# Mutating a nanobody against a putative nucleotidyltransferase

A phenylalanine on a helical face of the target, a putative nucleotidyltransferase from Bacteroidota, offered its ring to CDR1, CDR3 and the framework of the starting nanobody. All structures and binding outcomes here were computed, not measured.

Target sequence: MEIINIHTKTLERLCQKYSVKRMYVFGSVTTPLFTQESDLDFLIDFDDKLDFATYANNFFLLQEELSNLFHRKIDLITEKSLRNPYLIESINASKKMIYGSE

Starting binder: QVQLAESGGGLVQAGGSLRLSCAASGRTDSLLVEGWFRQAPGKERDFVAGINVGSGSTYYADSVKGRFTITRDNYKNTLYLQMDSLKPEDTAVYYCKGLYRDPYTGLLATVWGQGTLVTVSS

A model of the two together, with the target as the first chain:
């Protein structure tokens, strides 16, 4: 979690820039097993007002900006794309909100 | 899965033009967005231009607006970047990036090409 906390202000700016309503981290970054070699897993929810084209473009651009910020592979998942109940359960068990509100 | 391959890079004098290509192969029917990024020596990879595959909407970085044109041939699954009025600061490795929906997981995923070098001499 330390790597996330260092970049709180930049993450705020990116979420505002790309119309992200909520952002979570999940997976290894929330555990002691996190290393310099670990991917970063983000779960996001975009503003409901975005049309599909803007949503897809914002996803496309945000992933690259996060990769540049953290210097590693970024796995970015939207709440709207989650369908697998086992994946949803696993994410919900470890996720920590880093931007936005319920 | 989707694979991307760039071509068309080279050496050109300032004020000149180049056209880059990015051929997509594999499950190209799942592509949603494609775009060009560039990385100059010692710098981070920056967005250049993008296109939404479905709508045809285009997006440009301010530094290239009016000089670069992104287009896509949907029959050939090939993305193009026409670069005109080139400047030495356009010197970089240019990468093609695609956003697609993985049909097996349903999740959005991205893929990069290997890059093509553009050198603009003064």
């Amino acid at each position: 979690m330390e790597i996330i906390n260092i970049h709180t202000k930049t993450l705020e700016r990116l979420c505002q820039k790309y119309s992200v309503k909520r952002m979570y981290v999940f997976g290894s970054v929330t555990t002691p097993l996190f290393t310099q070699e670990s991917d970063l897993d983000f779960l996001i929810d975009f503003d409901d007002k975005l049309d599909f084209a803007t949503y897809a473009n914002n996803f496309f651009l945000l992933q690259e900006e996060l990769s540049n910020l953290f210097h590693r592979k970024i796995d970015l998942i939207t709440e709207k794309s989650l369908r697998n109940p086992y994946l949803i359960e696993s994410i919900n068990a470890s996720k920590k909100m880093i931007y936005g509100s319920e | 899965q989707v694979q991307l391959a760039e071509s068309g890079g080279g050496l050109v004098q300032a004020g000149g033009s180049l056209r880059l290509s990015c051929a997509a192969s594999g499950r190209t029917d799942s592509l949603l967005v494609e775009g060009w990024f560039r990385q100059a020596p010692g710098k981070e990879r920056d967005f250049v231009a993008g296109i939404n595959v479905g709508s045809g909407s285009t997006y440009y970085a301010d530094s290239v607006k009016g000089r670069f044109t992104i287009t896509r041939d949907n029959y050939k699954n090939t993305l193009y970047l026409q670069m005109d009025s080139l400047k030495p600061e356009d010197t970089a490795v240019y990468y093609c990036k695609g956003l697609y929906r993985d049909p097996y997981t349903g999740l959005l995923a991205t893929v990069w090409g290997q890059g093509t070098l553009v050198t603009v001499s003064s």

That phenylalanine was the target's Phe60, with numbering sequential along each chain rather than by an antibody scheme. Each mutant was built from, and compared with, the best design so far, called the working design. All mutations were in the binder.

## 1. Asn52Thr and Leu108Val

Bearing Asn52Thr and Leu108Val, the binder was predicted to bind much less strongly. Asn52 in CDR2 had rested against the target's Ala53, and Leu108 in CDR3 against the target's Phe59. Both replacements branch close to the backbone and may have fitted poorly, but the mutant could not be placed reliably, and neither can be blamed alone.

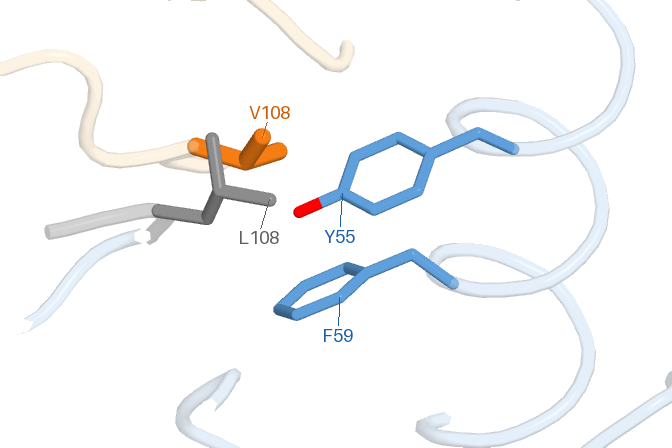
Leu108Val beside the target's Tyr55 and Phe59, with the old side chain gray, the new one orange and target residues blue. Throughout, dashed lines are the polar contacts of just the one model drawn; a bond that most other predictions lack is treated as absent in the text.

## 2. Gly98Ile

In the Gly98Ile mutant, the binder's predicted hold was far weaker. Gly98 in CDR3 had only grazed the target's Phe60, and isoleucine left the binding geometry uncertain. This position may have needed glycine's small size or backbone freedom.

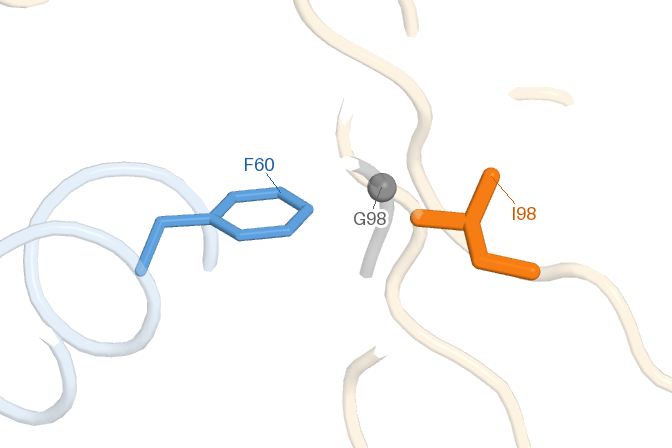
Gly98Ile beside the target's Phe60.

## 3. Ser55Asp

Ser55Asp greatly stabilized the modelled complex and entered the working design. Serine and aspartate at this CDR2 position both just brushed the target's Ala53, while the binder's Thr110 stopped packing against the target's Gln63. These contacts did not explain the gain.

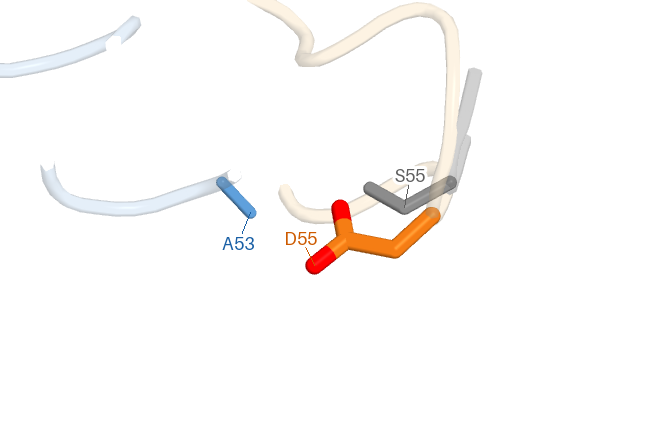
Ser55Asp beside the target's Ala53.

## 4. Leu99Met

Modelled with the target, the Leu99Met mutant seemed a much weaker binder. Methionine met the target's Ala56, Phe59 and Phe60, just as this CDR3 leucine had. The contacts gave no reason for the loss, though compact, branched leucine may suit the patch better than a flexible chain.

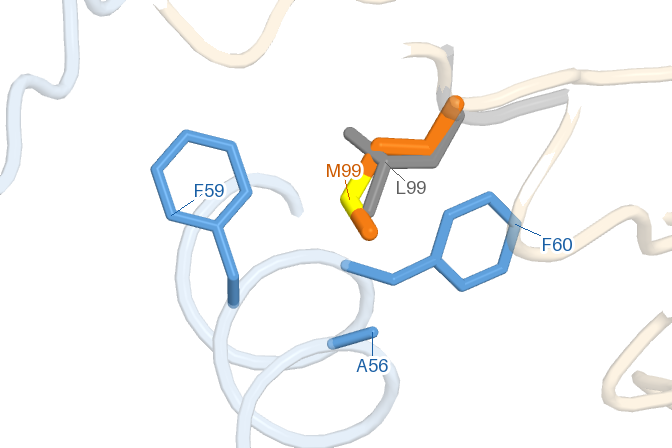
Leu99Met with the target's Ala56, Phe59 and Phe60.

## 5. Gly106Pro

Per the model, binding fell sharply after Gly106Pro. The CDR3 glycine had skimmed the target's Ser81 and Arg83, whereas the mutant had no dependable placement. Proline restricts the backbone and may have distorted the loop.

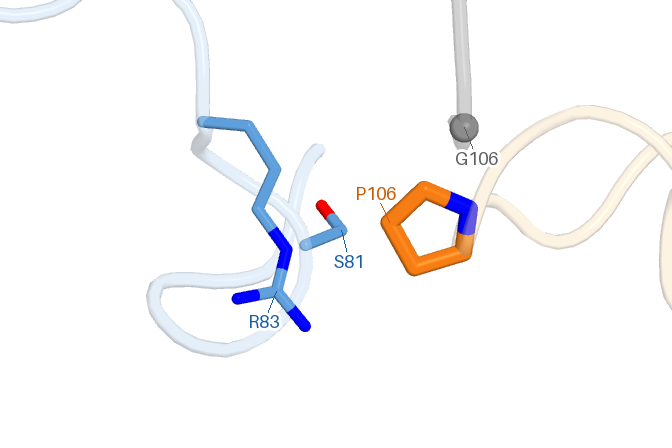
Gly106Pro near the target's Ser81 and Arg83.

## 6. Leu32Met and Ser57Gly

With Leu32Met and Ser57Gly, the binder was predicted to bind more strongly, and both mutations were kept. In CDR1, methionine retained leucine's contact with the target's Phe52 and also reached Ala56. In CDR2, glycine gave up serine's faint touch on the target's Asn57, while the binder's Tyr59 gained packing against the target's Leu61. Broader nonpolar contact plausibly helped, but the mutations' separate contributions were unknown.

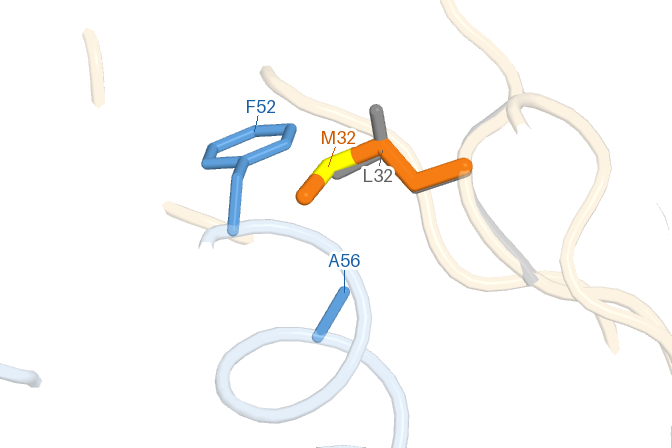
Leu32Met with the target's Phe52 and Ala56.

## 7. Asp55Leu

In the Asp55Leu mutant, the modelled hold was much weaker. Leucine packed against the target's Ala53, which aspartate had hardly reached, and the binder's Val33 gained contact with the target's Asn57. However, the binder's Asn52 lost the hydrogen bonds it had by then formed to the target's Ala53 backbone and Asn57. Aspartate may have supported a favorable CDR2 shape better than either serine or leucine.

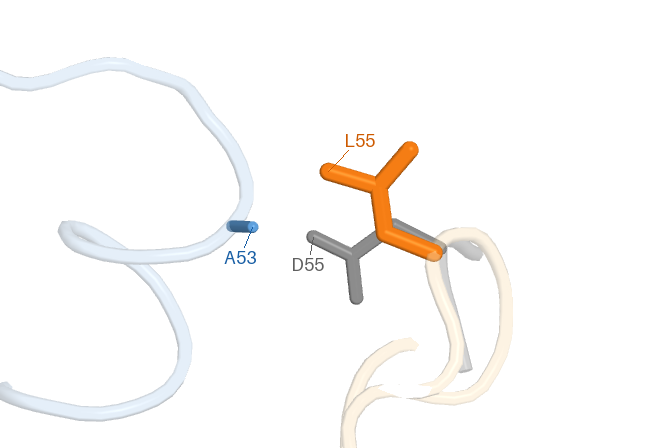
Asp55Leu beside the target's Ala53.

## 8. Arg101Trp

Arg101Trp destabilized the predicted complex. It removed a CDR3 positive charge close to the target's Arg83, but tryptophan found no lasting partner. The binder also lost Tyr59 packing on the target's Leu61, Leu108 packing on the target's Tyr55, and a Lys97 hydrogen bond to the target's Gln63. Those losses apparently outweighed any relief from repulsion.

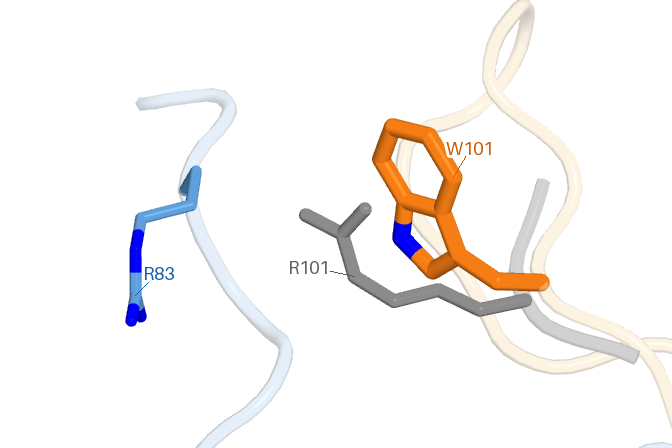
Arg101Trp near the target's Arg83.

## 9. Gly106Trp

In complex with the target, the modelled Gly106Trp mutant seemed about as strong a binder as the working design, which kept glycine. Tryptophan lay against the target's Ser81 and Arg83, turning marginal contacts into packing without evident benefit. Since bulk was tolerated, proline's earlier effect probably came from backbone constraint.

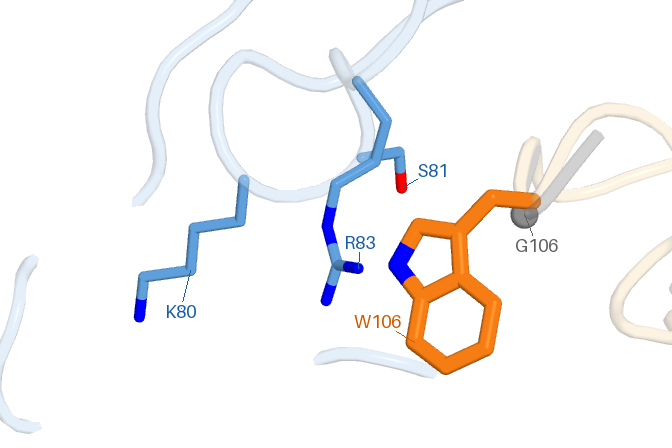
Gly106Trp with the target's Lys80, Ser81 and Arg83.

## 10. Asn52Asp

Binding after Asn52Asp was computed to drop steeply. Asparagine had packed against the target's Ala53 and hydrogen-bonded to its backbone and to the target's Asn57. With aspartate, no reliable complex emerged. The two side chains are similar in shape, so losing the amide's hydrogen-bond donor, or gaining a charge, was the likely cause.

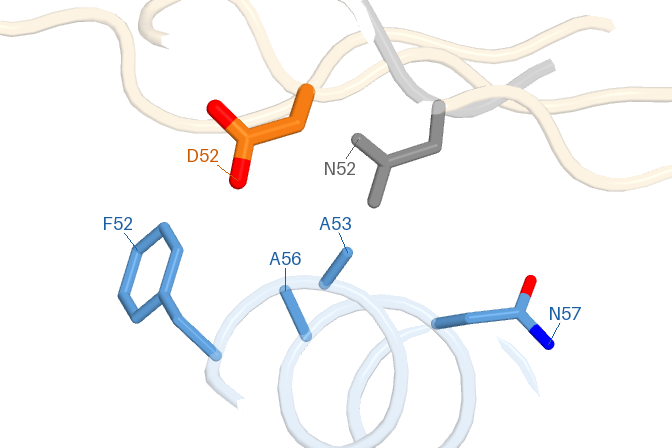
Asn52Asp with the target's Phe52, Ala53, Ala56 and Asn57.

## 11. Leu99Gln and Leu108Lys

Carrying Leu99Gln and Leu108Lys, the binder was expected to bind far less strongly. Leu99 had covered the target's Ala56, Phe59 and Phe60, and Leu108 its Tyr55 and Phe59. The mutant's position on the target became uncertain. Polar and charged groups probably suited this oily surface poorly, though their effects could not be separated.

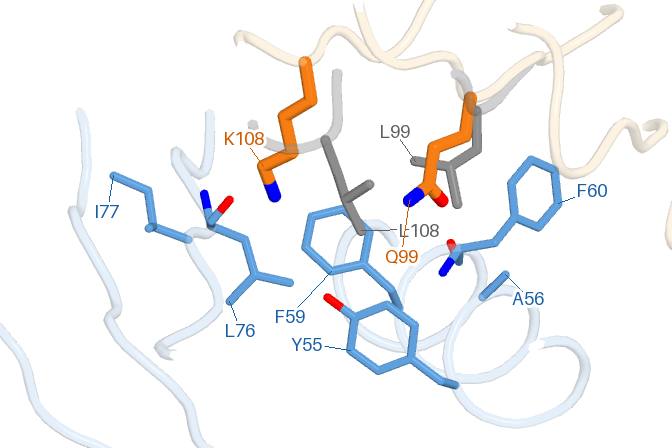
Leu99Gln and Leu108Lys, laid onto the earlier design's pose, with the target's Tyr55, Ala56, Phe59, Phe60, Leu76 and Ile77.

## 12. Leu108Phe

In the Leu108Phe mutant, the predicted hold was weaker. Phenylalanine kept leucine's contacts with the target's Tyr55 and Phe59. Elsewhere, the binder's Met32 and Tyr59 came away from the target's Ala56 and Leu61, respectively, and its Thr110 lost a hydrogen bond to the target's Gln63. The larger ring may have shifted how the binder sat.

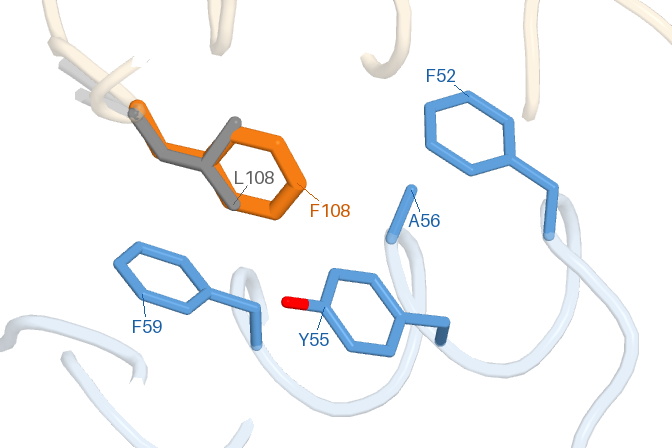
Leu108Phe with the target's Phe52, Tyr55, Ala56 and Phe59.

## 13. Tyr104Gln and Leu108Phe

Tyr104Gln together with Leu108Phe destabilized the modelled complex. Neither tyrosine nor glutamine at CDR3 position 104 touched the target consistently. Phe108 again met the target's Tyr55 and Phe59, and the binder's Met32 again left the target's Ala56. The resemblance to mutant 12 suggested that Leu108Phe accounted for the loss.

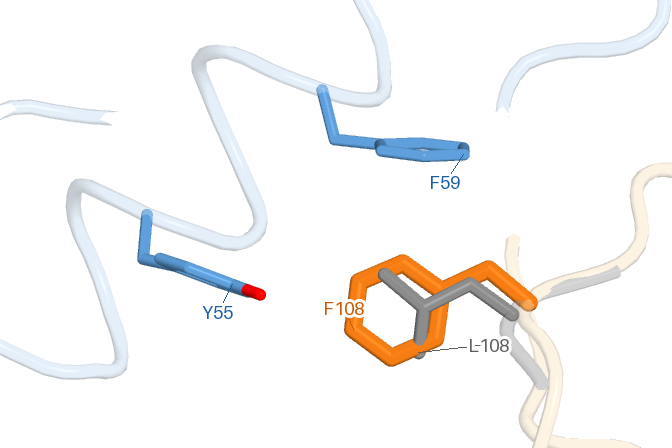
Leu108Phe with the target's Tyr55 and Phe59.

## 14. Tyr59Phe

Modelled with the target, the Tyr59Phe mutant seemed a stronger binder and became the working design. Removing the hydroxyl from this CDR2 residue cost a hydrogen bond to the target's Asn57, but the ring still packed against Asn57 and Leu61 and now met Phe60 too. The binder's Lys97 also lost its hydrogen bond to the target's Gln63. Better nonpolar packing apparently more than compensated.

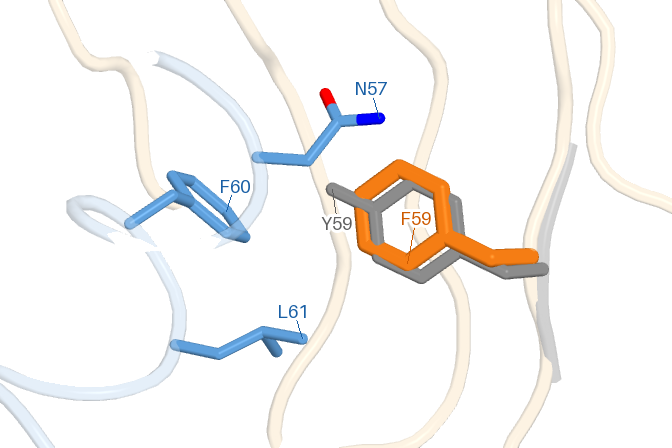
Tyr59Phe with the target's Asn57, Phe60 and Leu61.

## 15. Glu34Tyr

Per the model, binding stayed about level after Glu34Tyr, which was not retained. Like glutamate, tyrosine at this CDR1 position only grazed the target's Phe60. The binder's framework residue Phe47 gained packing against that ring, with no clear payoff.

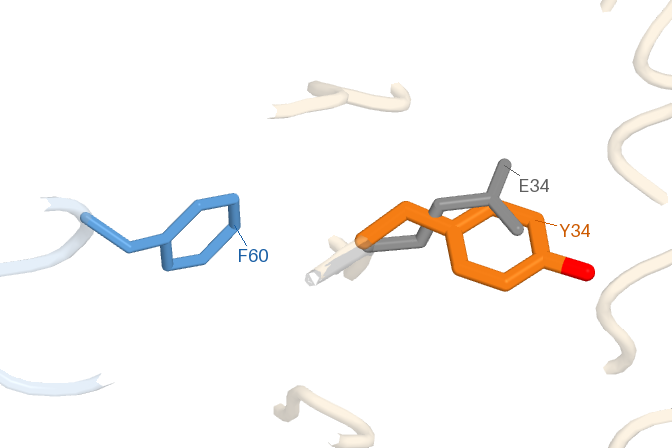
Glu34Tyr beside the target's Phe60.

## 16. Lys97Ile and Leu107Tyr

Bearing Lys97Ile and Leu107Tyr in CDR3, the binder was predicted to bind much less strongly. Lys97 had packed against the target's Phe60, hydrogen-bonded to its backbone and formed a salt bridge with the target's Glu64. Leu107 had rested on the target's Ile77 and Ser81. Isoleucine cannot make lysine's polar bonds, and tyrosine may have crowded its site, but without a trustworthy pose or single mutants, the cause stayed open.

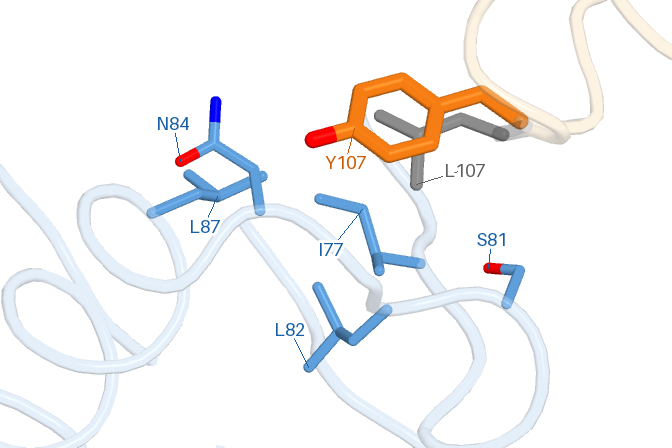
Leu107Tyr, laid onto the earlier design's pose, with the target's Ile77, Ser81, Leu82, Asn84 and Leu87.

## 17. Phe59Tyr and Leu107Pro

With Phe59Tyr and Leu107Pro, the binder's computed hold was far weaker. Its Phe59 had packed against the target's Asn57, Phe60 and Leu61, and its Leu107 against the target's Ile77 and Ser81. The mutant could not be positioned with confidence. Tyr59 alone had bound in the earlier models, if less well, so proline probably added to the damage by removing leucine's packing or bending CDR3.

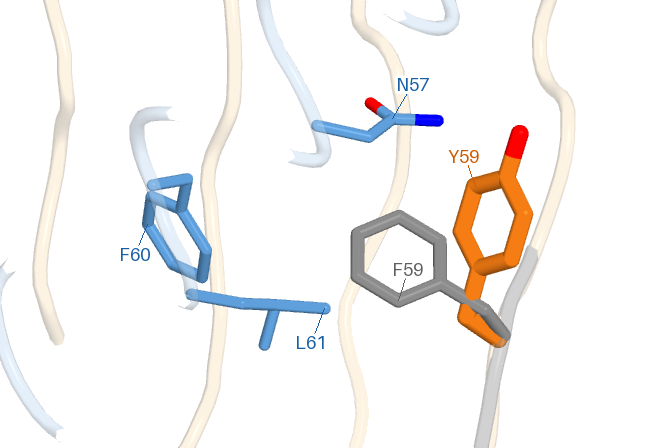
Phe59Tyr, laid onto the earlier design's pose, with the target's Asn57, Phe60 and Leu61.

## What the target wants from a binder

Mutant 14 was the best design overall, combining Leu32Met, Ser55Asp, Ser57Gly and Tyr59Phe. Its interface was modelled with confidence, and it was predicted to bind much more strongly than the starting nanobody.

Final binder: QVQLAESGGGLVQAGGSLRLSCAASGRTDSLMVEGWFRQAPGKERDFVAGINVGDGGTFYADSVKGRFTITRDNYKNTLYLQMDSLKPEDTAVYYCKGLYRDPYTGLLATVWGQGTLVTVSS

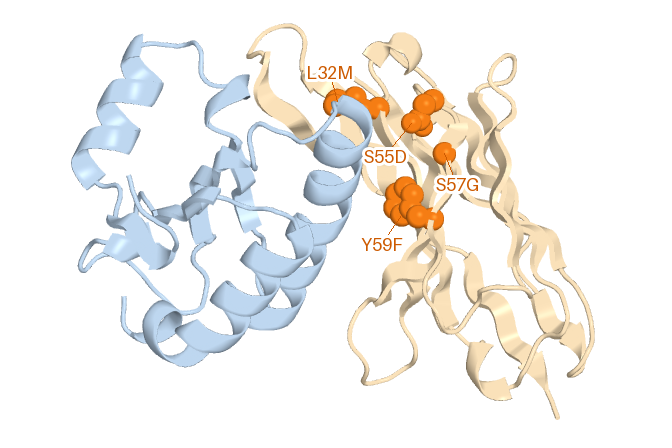
The final complex, with the target pale blue, the binder pale orange and side chains that differ from the start as orange spheres.

The predictions favored nonpolar cover for the target's helical face around Phe60, supplied by the binder's Met32, Val33, Phe59, Leu99 and Leu108. The binder's framework residues Phe37, Phe47 and Trp112 extended that cover toward the target's Leu61 and Glu64, while its Leu107 reached the target's Ile77. Fit appeared to matter as much as hydrophobicity: in the binder, leucine beat methionine at 99 and phenylalanine at 108, and phenylalanine beat tyrosine at 59.

Among the binder's polar residues, the predictions favored the amide of Asn52 facing the target's Ala53 and Asn57, with aspartate nearby at binder position 55. Lys97, paired with the target's Glu64, also looked worth keeping, though it was never changed alone.

The models argued against isoleucine at binder position 98, proline at 106 or 107, aspartate at 52, and making both 99 and 108 polar. Large aromatic side chains at binder positions 34, 101 and 106 brought no predicted gain.